Minibinder mutations at a mixed polar and hydrophobic site on XapR

The site on XapR, a DNA-binding transcriptional activator from Escherichia coli, posed a problem of mixed chemistry. Methionines, isoleucines and a tyrosine lay alongside an arginine, acidic loops and exposed backbone. A binder had to cover the greasy surface without leaving polar groups stripped of water and short of a partner.

Target sequence: MPGSGEWRQNHRTGFTSLRLHESAFLVAMPEEHHLSSFSTVPLEALRDEYFVTMPPVYTDWDFLQRVCQQVGFSPVVIREVNEPQTVLAMVSMGIGITLIADSYAQMNWPGVIFRPLKQRIPADLYCL

Starting design, a minibinder of 91 residues: MITQPEGTKIFVKIFGLEVLHKLSDETLMKIASRFMKFVKENPEVTKEDVLEINEKLAEGRNLEKMSEEELEEFFEELMEALEELAKKKNQ

Backbone model:
Amino acid sequence: MPGSGEWRQNHRTGFTSLRLHESAFLVAMPEEHHLSSFSTVPLEALRDEYFVTMPPVYTDWDFLQRVCQQVGFSPVVIREVNEPQTVLAMVSMGIGITLIADSYAQMNWPGVIFRPLKQRIPADLYCL
Amino acid sequence: MITQPEGTKIFVKIFGLEVLHKLSDETLMKIASRFMKFVKENPEVTKEDVLEINEKLAEGRNLEKMSEEELEEFFEELMEALEELAKKKNQ
Repeated sequence: MPGSGEWRQNHRTGFTSLRLHESAFLVAMPEEHHLSSFSTVPLEALRDEYFVTMPPVYTDWDFLQRVCQQVGFSPVVIREVNEPQTVLAMVSMGIGITLIADSYAQMNWPGVIFRPLKQRIPADLYCL
Repeated sequence: MITQPEGTKIFVKIFGLEVLHKLSDETLMKIASRFMKFVKENPEVTKEDVLEINEKLAEGRNLEKMSEEELEEFFEELMEALEELAKKKNQ
């Protein structure tokens, strides 16, 4: 139930400054990837995976690297590509996995499945 | 049988991260998709088979010094050898 809880916190008299939608990173993986057996993926389960990433204008990868390091691993990046659709195409081909904002899961990406992380990682802390 | 995660690890081992970082997106997608399709369609080919053929083909070569065209030619040689092996295993 996206964002409804935060709306309930402030429904009586109007809003304090609230996010309309919570944005969090999901794991994007190829269909039939072994991590697909998780309904929520522990972040540390990604330790042995190869990643495809995007430039900072789309994804703060330095932030994501620091979060991964806090659970004991440094993600290995196989490619940085320029656009989200190229990332997801490479994921569908089995080149790697990625962490990507949940808004991308609302579109149909043939050959790609999305899973939430056990640890919620905000994709955009200032987005309203 | 090579699983999808194993396929990716083998692909990275064949070229190495430095080479893969330098390839164009088009070339990387072309060779990776062809390799991943091959491993999915040929479950009789093992990880050991692929690595053995790669070791023989890569002997005396430095992939990091190859041009993108030379890397594509190397990949074609690898796939031809793997396809030949797959045919022999299905006879």

Nothing here was measured: the structures were computed, and every statement about binding was inferred from them.

The starting design used three helices. On helix 1, Q4 and T8 hydrogen-bonded to the backbone of target G94, P5 rested on target H34, and T8, K9 and V12 lay against target Y50. On helix 2, L17, L20 and H21 gathered around target I78, while the backbones of L20, H21 and loop residue L23 bonded to target R79. On helix 3, D25 formed a salt bridge with that arginine, and D25, L28, M29, A32 and S33 together covered target M90, M93 and I95. A script chose the mutations, which were all in the binder, and each mutant was built on the running best and compared with it.

A32L was flagged as a possible loss of predicted affinity. The leucine on helix 3 met target I95, as the alanine had, but binder L28 left target M90, and the bonds from Q4 to target G94 and from H21 to target R79 disappeared. The extra bulk probably nudged the binder out of its seat. The starting design remained the running best.

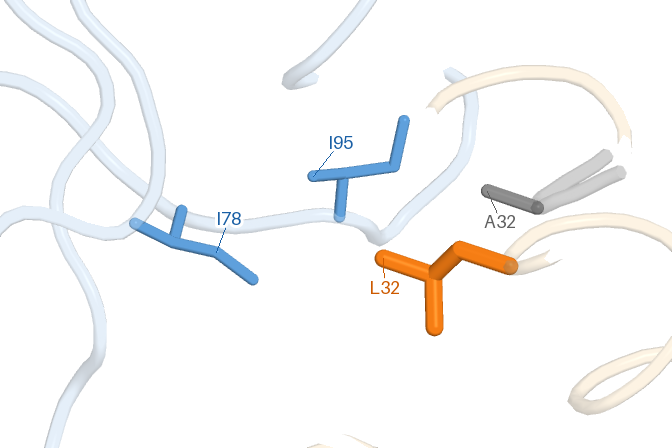
A32L beside target I78 and I95, with the old side chain in gray, the new one in orange and target residues in blue. These views use one predicted model apiece and draw its polar contacts as dashes; the text counts only contacts that most of the models share.

For L17I, the predicted direction of binding was flat. Either isomer reached target I78 from helix 2. Binder L28 gained target I95 while L20 lost target I78, which looked like an even trade, and the mutation was not kept.

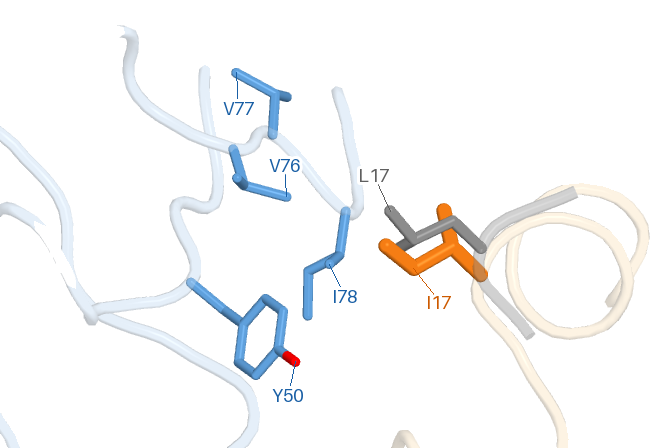
L17I with target Y50, V76, V77 and I78.

Against the running best, D25F/L28E/M29L was predicted to be a far poorer binder. It could not be placed reliably on the target, so its contacts were unknown. The mutations removed the acid paired with target R79 and put a charge where L28 had covered target M90. Either could have been costly, but they were not tested separately.

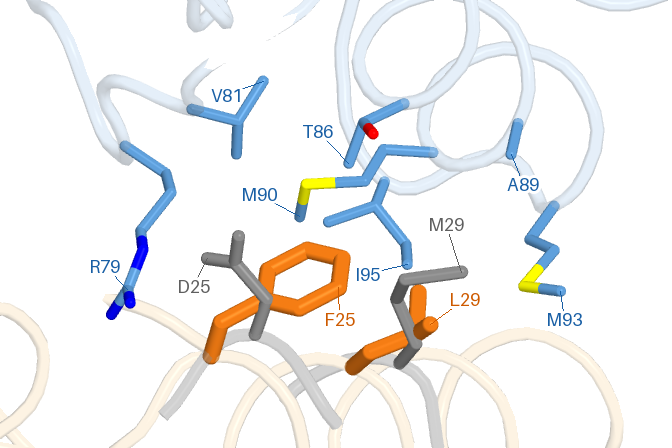
D25F and M29L near target R79, M90 and M93.

Introducing L20Y/D25L/L28Y gave much looser predicted binding. Here too the docking was uncertain. Tyrosines replaced the leucines that had fitted against target I78, R79 and M90, and residue 25 could no longer form a salt bridge. Crowding was a plausible cause, though no single mutation could be blamed.

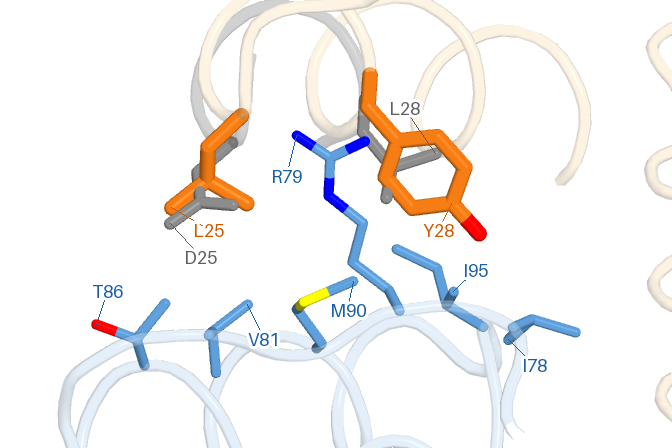
D25L and L28Y near target I78, R79 and M90.

With V12A/L17G/D25E, the modelled hold on the target loosened greatly. No dependable complex emerged. D25E preserved the charge, whereas the other mutations cut back side chains that had covered target Y50 and I78. Lost hydrophobic surface, along with a helix-weakening glycine, was the likelier explanation.

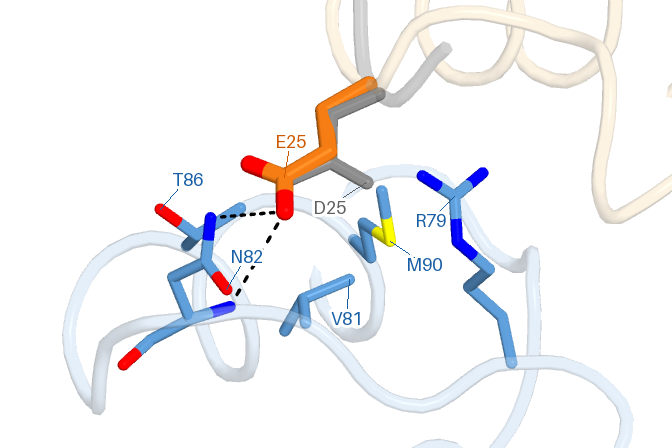
D25E with target R79, V81 and M90.

Q4I was flagged as probably neutral for predicted affinity. The glutamine's bond to the backbone of target G94 gave way to isoleucine contacts with target P30 and E32. Binder P5 also reached target H33, while H21 lost its backbone bond to target R79. New packing apparently offset the lost bonds, and the starting design stood.

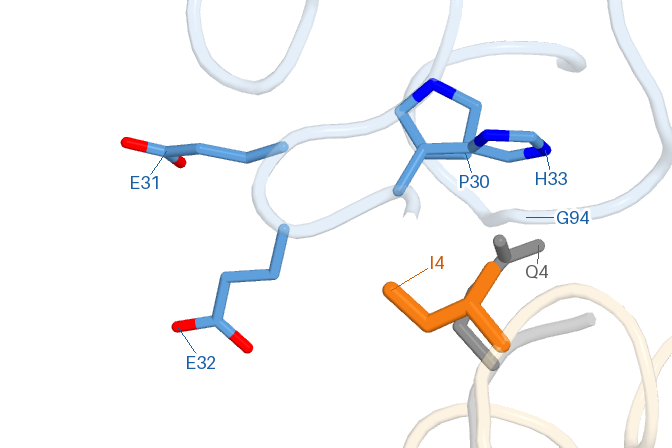
Q4I among target P30, E32 and G94.

M29Y moved predicted binding in neither direction. The ring kept the methionine's contacts with target M90 and M93 and extended to A89. Binder T8 and F11 picked up target I95, but L17 left target I78 and D25 left target M90. There seemed to be room for an aromatic here, with no net benefit, and it was not adopted.

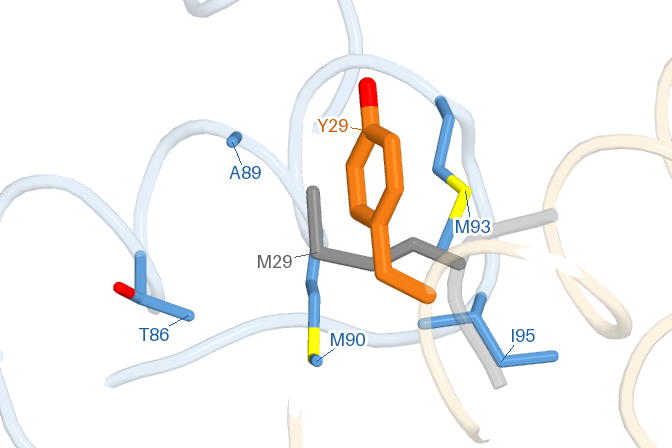
M29Y against target A89, M90 and M93.

H21N/M29Q/A32V was predicted to leave a poorer binder than the running best. N21 only grazed the target strand to which the histidine had bonded, and Q29 kept target M93 but lost M90. V32 still met target I95, now joined by L28, while Q4 lost its bond to target G94 and S33 left target M93. Thinner cover of the methionines or added bulk at 32 may have been responsible.

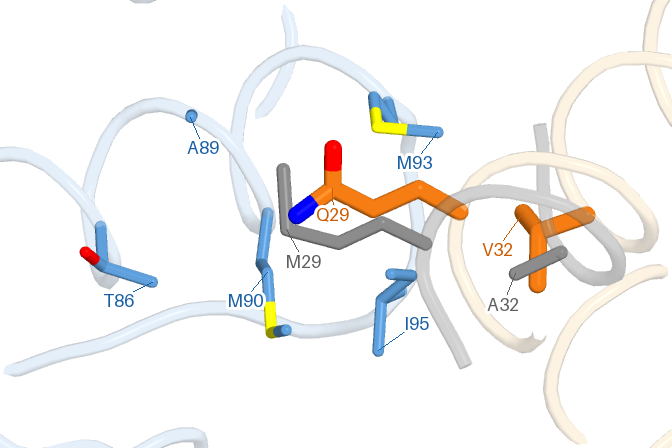
M29Q and A32V near target M90, M93 and I95.

When Q4N/L17F/L20N was introduced, the computed binding was looser. The shorter N4 gave up the bond to target G94, and F17 stayed on target I78. N20 retained the backbone bond to target R79 and bonded to the backbone of I78 instead of covering its side chain. Binder H21 lost its bonds to both residues, suggesting that helix 2 sat less well.

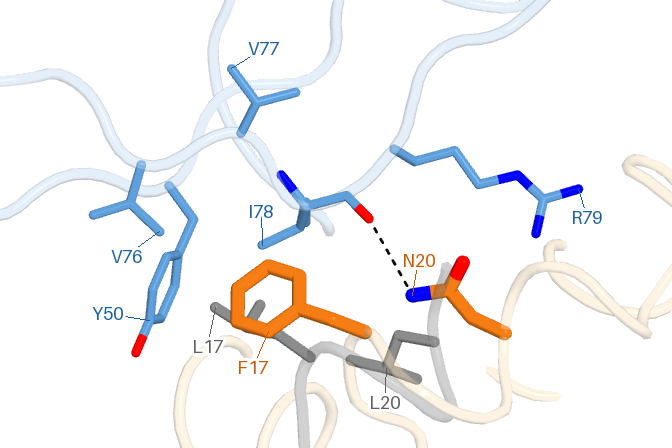
L17F and L20N with target Y50, I78 and R79.

With H21K, the predicted hold tightened. The histidine had lain against target I78 and bonded to the backbones of V77 and I78 and to R79, yet the lysine only brushed these residues. The contacts did not explain the gain. H21K became the running best.

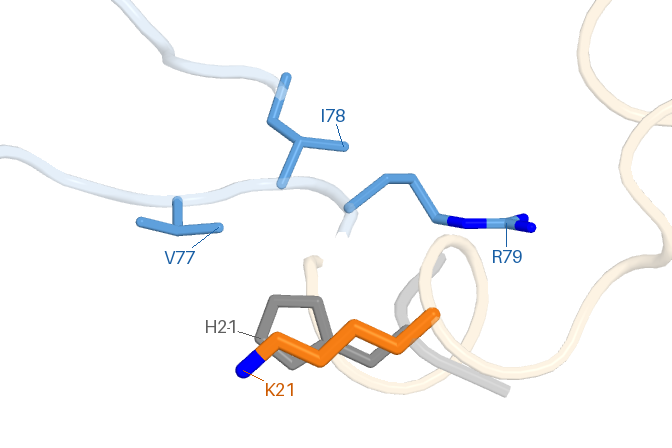
H21K alongside target V77, I78 and R79.

L17I, tried again on this new background, was flagged as making little difference to predicted affinity. The leucine here touched target V76 and I78, whereas the isoleucine touched only I78, and binder L20 again lost target I78. Those contacts appeared dispensable, and the running best stayed as it was.

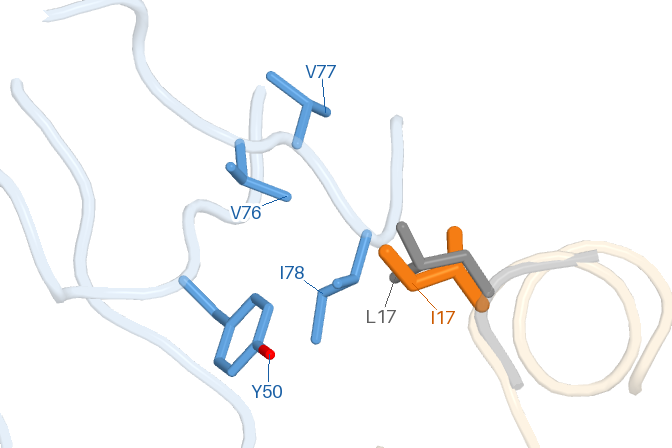
L17I on the H21K background, with target V76 and I78.

For P5E/L17I/M36F, the direction of predicted binding was upward. E5 kept the proline's contact with target H34 and added a hydrogen bond to it. On helix 3, M36 had scarcely reached target M93 and G94, but F36 settled against G94, where the absence of a side chain can let a flat ring approach the backbone. I17 kept target I78 as L20 lost it, and K21 gained a backbone bond to target R79. Since L17I alone had been neutral, the gain probably involved P5E, M36F or both. All three were carried forward in the new running best.

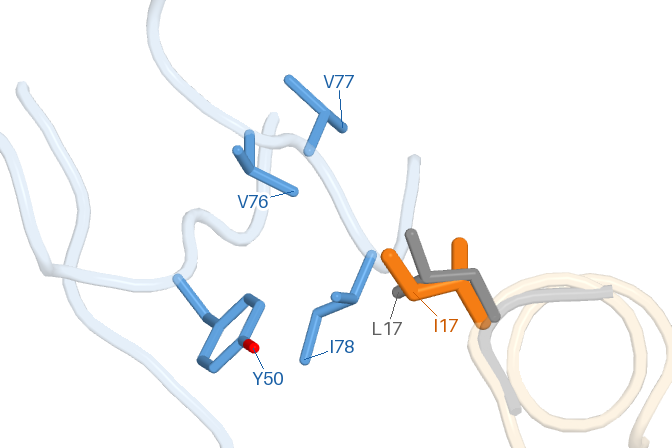
L17I, from P5E/L17I/M36F, with target Y50, V76 and I78.

Against that design, K22G was predicted to be an essentially unchanged binder. Lysine and glycine alike had only marginal contact with target R79, so this helix 2 side chain seemed to contribute little. The lysine was retained.

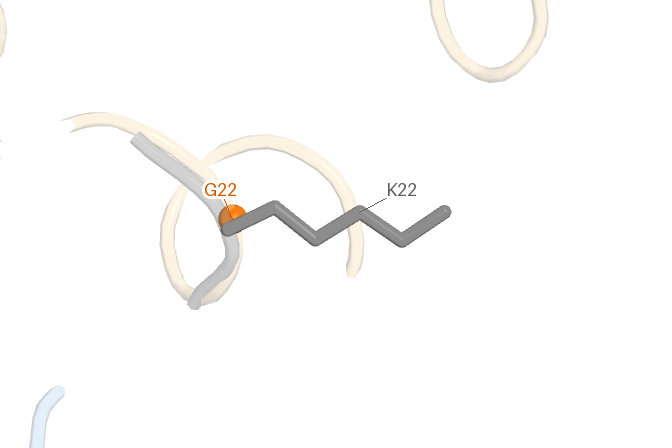
K22G, with no target residue near enough to be drawn.

Introducing K22Y left predicted binding steady. The tyrosine came no closer to engaging target R79 than the lysine had, which supported the view that position 22 lay outside the working interface. It was not kept either.

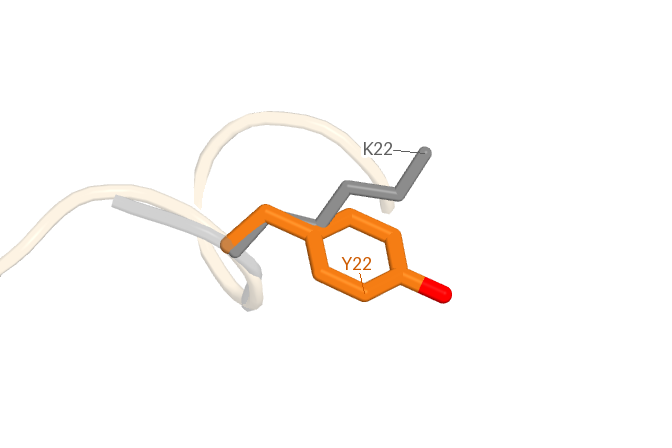
K22Y, with no target residue within drawing range.

With E5P/K9M/L20R, the modelled hold loosened sharply. Restoring proline removed the hydrogen bond to target H34. M9 lay on target Y50, which K9 had only skimmed in the running best, and R20 kept its backbone bond to target R79. Binder Q4 and T8 gained hydrogen bonds, but V12 left target Y50, I17 left target I78 and K21 lost its bond to target R79. The lost hydrophobic contacts, the missing glutamate or repulsion between the arginines could each have contributed.

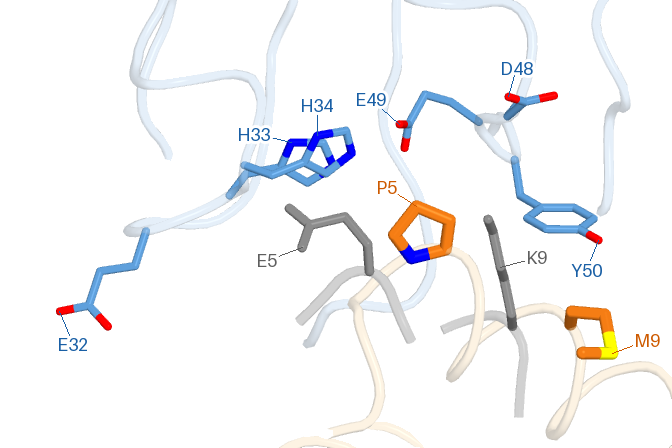
E5P and K9M near target H34, D48 and Y50.

E5R/K21S/D25E was flagged as a likely draw in predicted affinity. R5 stayed on target H34 and exchanged the hydrogen bond for salt bridges with target D48 and E49. S21 largely withdrew from target I78 and R79, and E25 lost the salt bridge to R79 while lying against target V81 and M90. Gains and losses may have cancelled, and that salt bridge was evidently not indispensable. None of the mutations was kept.

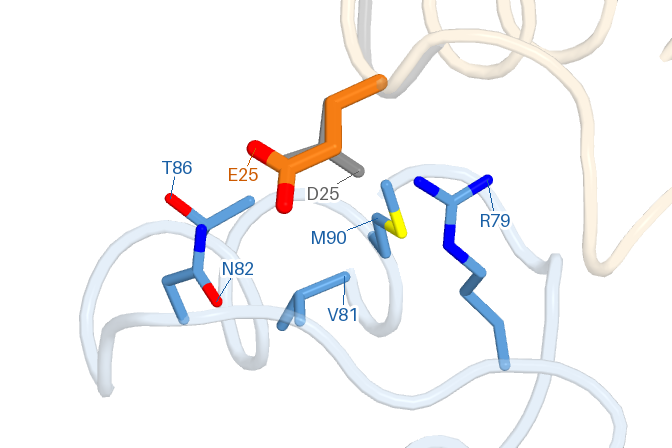
D25E, from E5R/K21S/D25E, with target R79, V81 and M90.

Predicted binding went downward with E5Y/K21L/S24Q. Y5 touched target H34 and E49 with neither a hydrogen bond nor a salt bridge. L21 reproduced the lysine's contacts, and loop residue 24 remained at the fringe of target R79. Binder K9 gained a bond to the backbone of target D48, while T8 lost target Y50. The missing polar partnership at 5 was a possible cause, though it was not isolated.

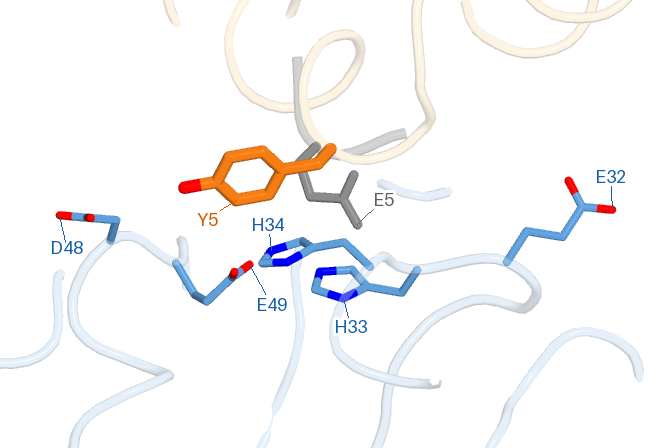
E5Y beside target H34, D48 and E49.

Against the running best, F36W was predicted to be a far poorer binder. The tryptophan hydrogen-bonded to the backbone of target M93 but gave up the phenylalanine's contact with G94. The larger ring probably could not fit the same spot, and the new bond did not compensate. F36 stayed.

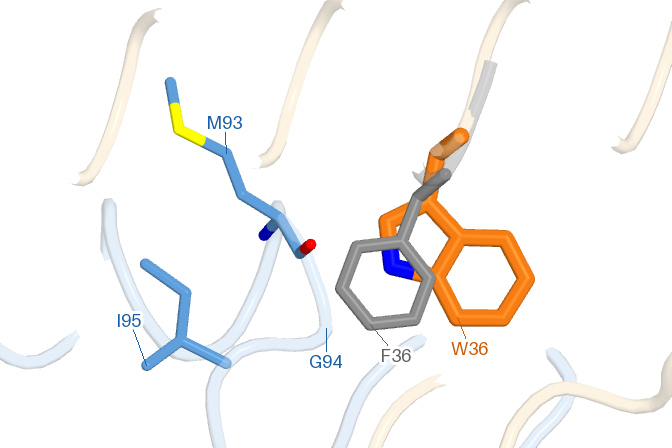
F36W with target M93, G94 and I95.

On introducing L20Q, computed binding held steady. The bond to target R79 came from the binder's backbone and survived the swap, and the leucine had already left target I78 in this background. Binder T8 lost target Y50 and K21 lost its bond to target R79, at no evident cost. The mutation was not adopted.

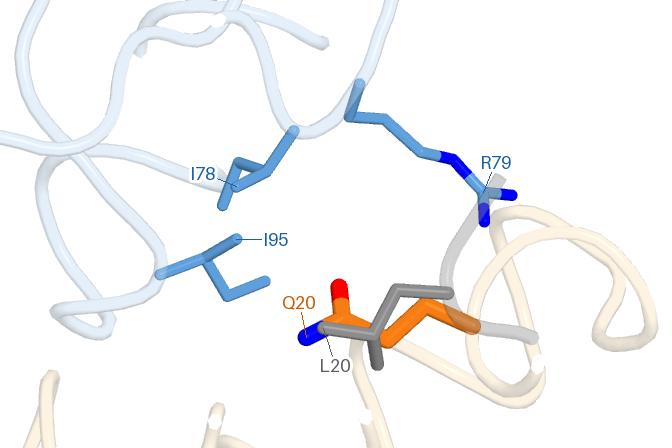
L20Q near target I78, R79 and I95.

The best design overall was P5E/L17I/H21K/M36F, which had a confidently modelled interface and was predicted to bind far better than the start.

Final sequence: MITQEEGTKIFVKIFGIEVLKKLSDETLMKIASRFFKFVKENPEVTKEDVLEINEKLAEGRNLEKMSEEELEEFFEELMEALEELAKKKNQ

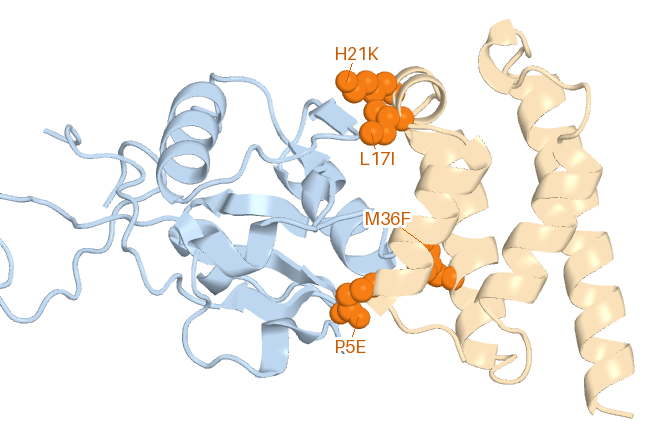
The final complex, with the target in pale blue, the binder in pale orange and the side chains that differ from the start as orange spheres.

The predictions favored continuous, closely fitted cover of target Y50, I78, M90, M93 and I95. In the binder this came from T8 and V12, leucine or isoleucine at 17, L28, methionine or tyrosine at 29, and a small alanine at 32. Phenylalanine at 36 suited the surface at target G94, although its benefit was never isolated.

Around that core, the predictions favored a charged residue at binder position 5, either glutamate bonding to target H34 or arginine reaching target D48 and E49. Target R79 was held by the backbone of binder residues 20 to 23 and by D25, with glutamate at 25 tolerated in one combination. Lysine was preferred over histidine at 21 for reasons that remained unclear. Position 22 was permissive, and isoleucine at 4 and glutamine at 20 were also accepted.

The clearest things to avoid were excess bulk from leucine at 32 or tryptophan at 36. The predictions also disfavored combinations that trimmed 12 and 17, replaced both D25 and L28, or put arginine at 20 while removing E5. Extra hydrogen bonds did not rescue mutants whose hydrophobic fit had deteriorated.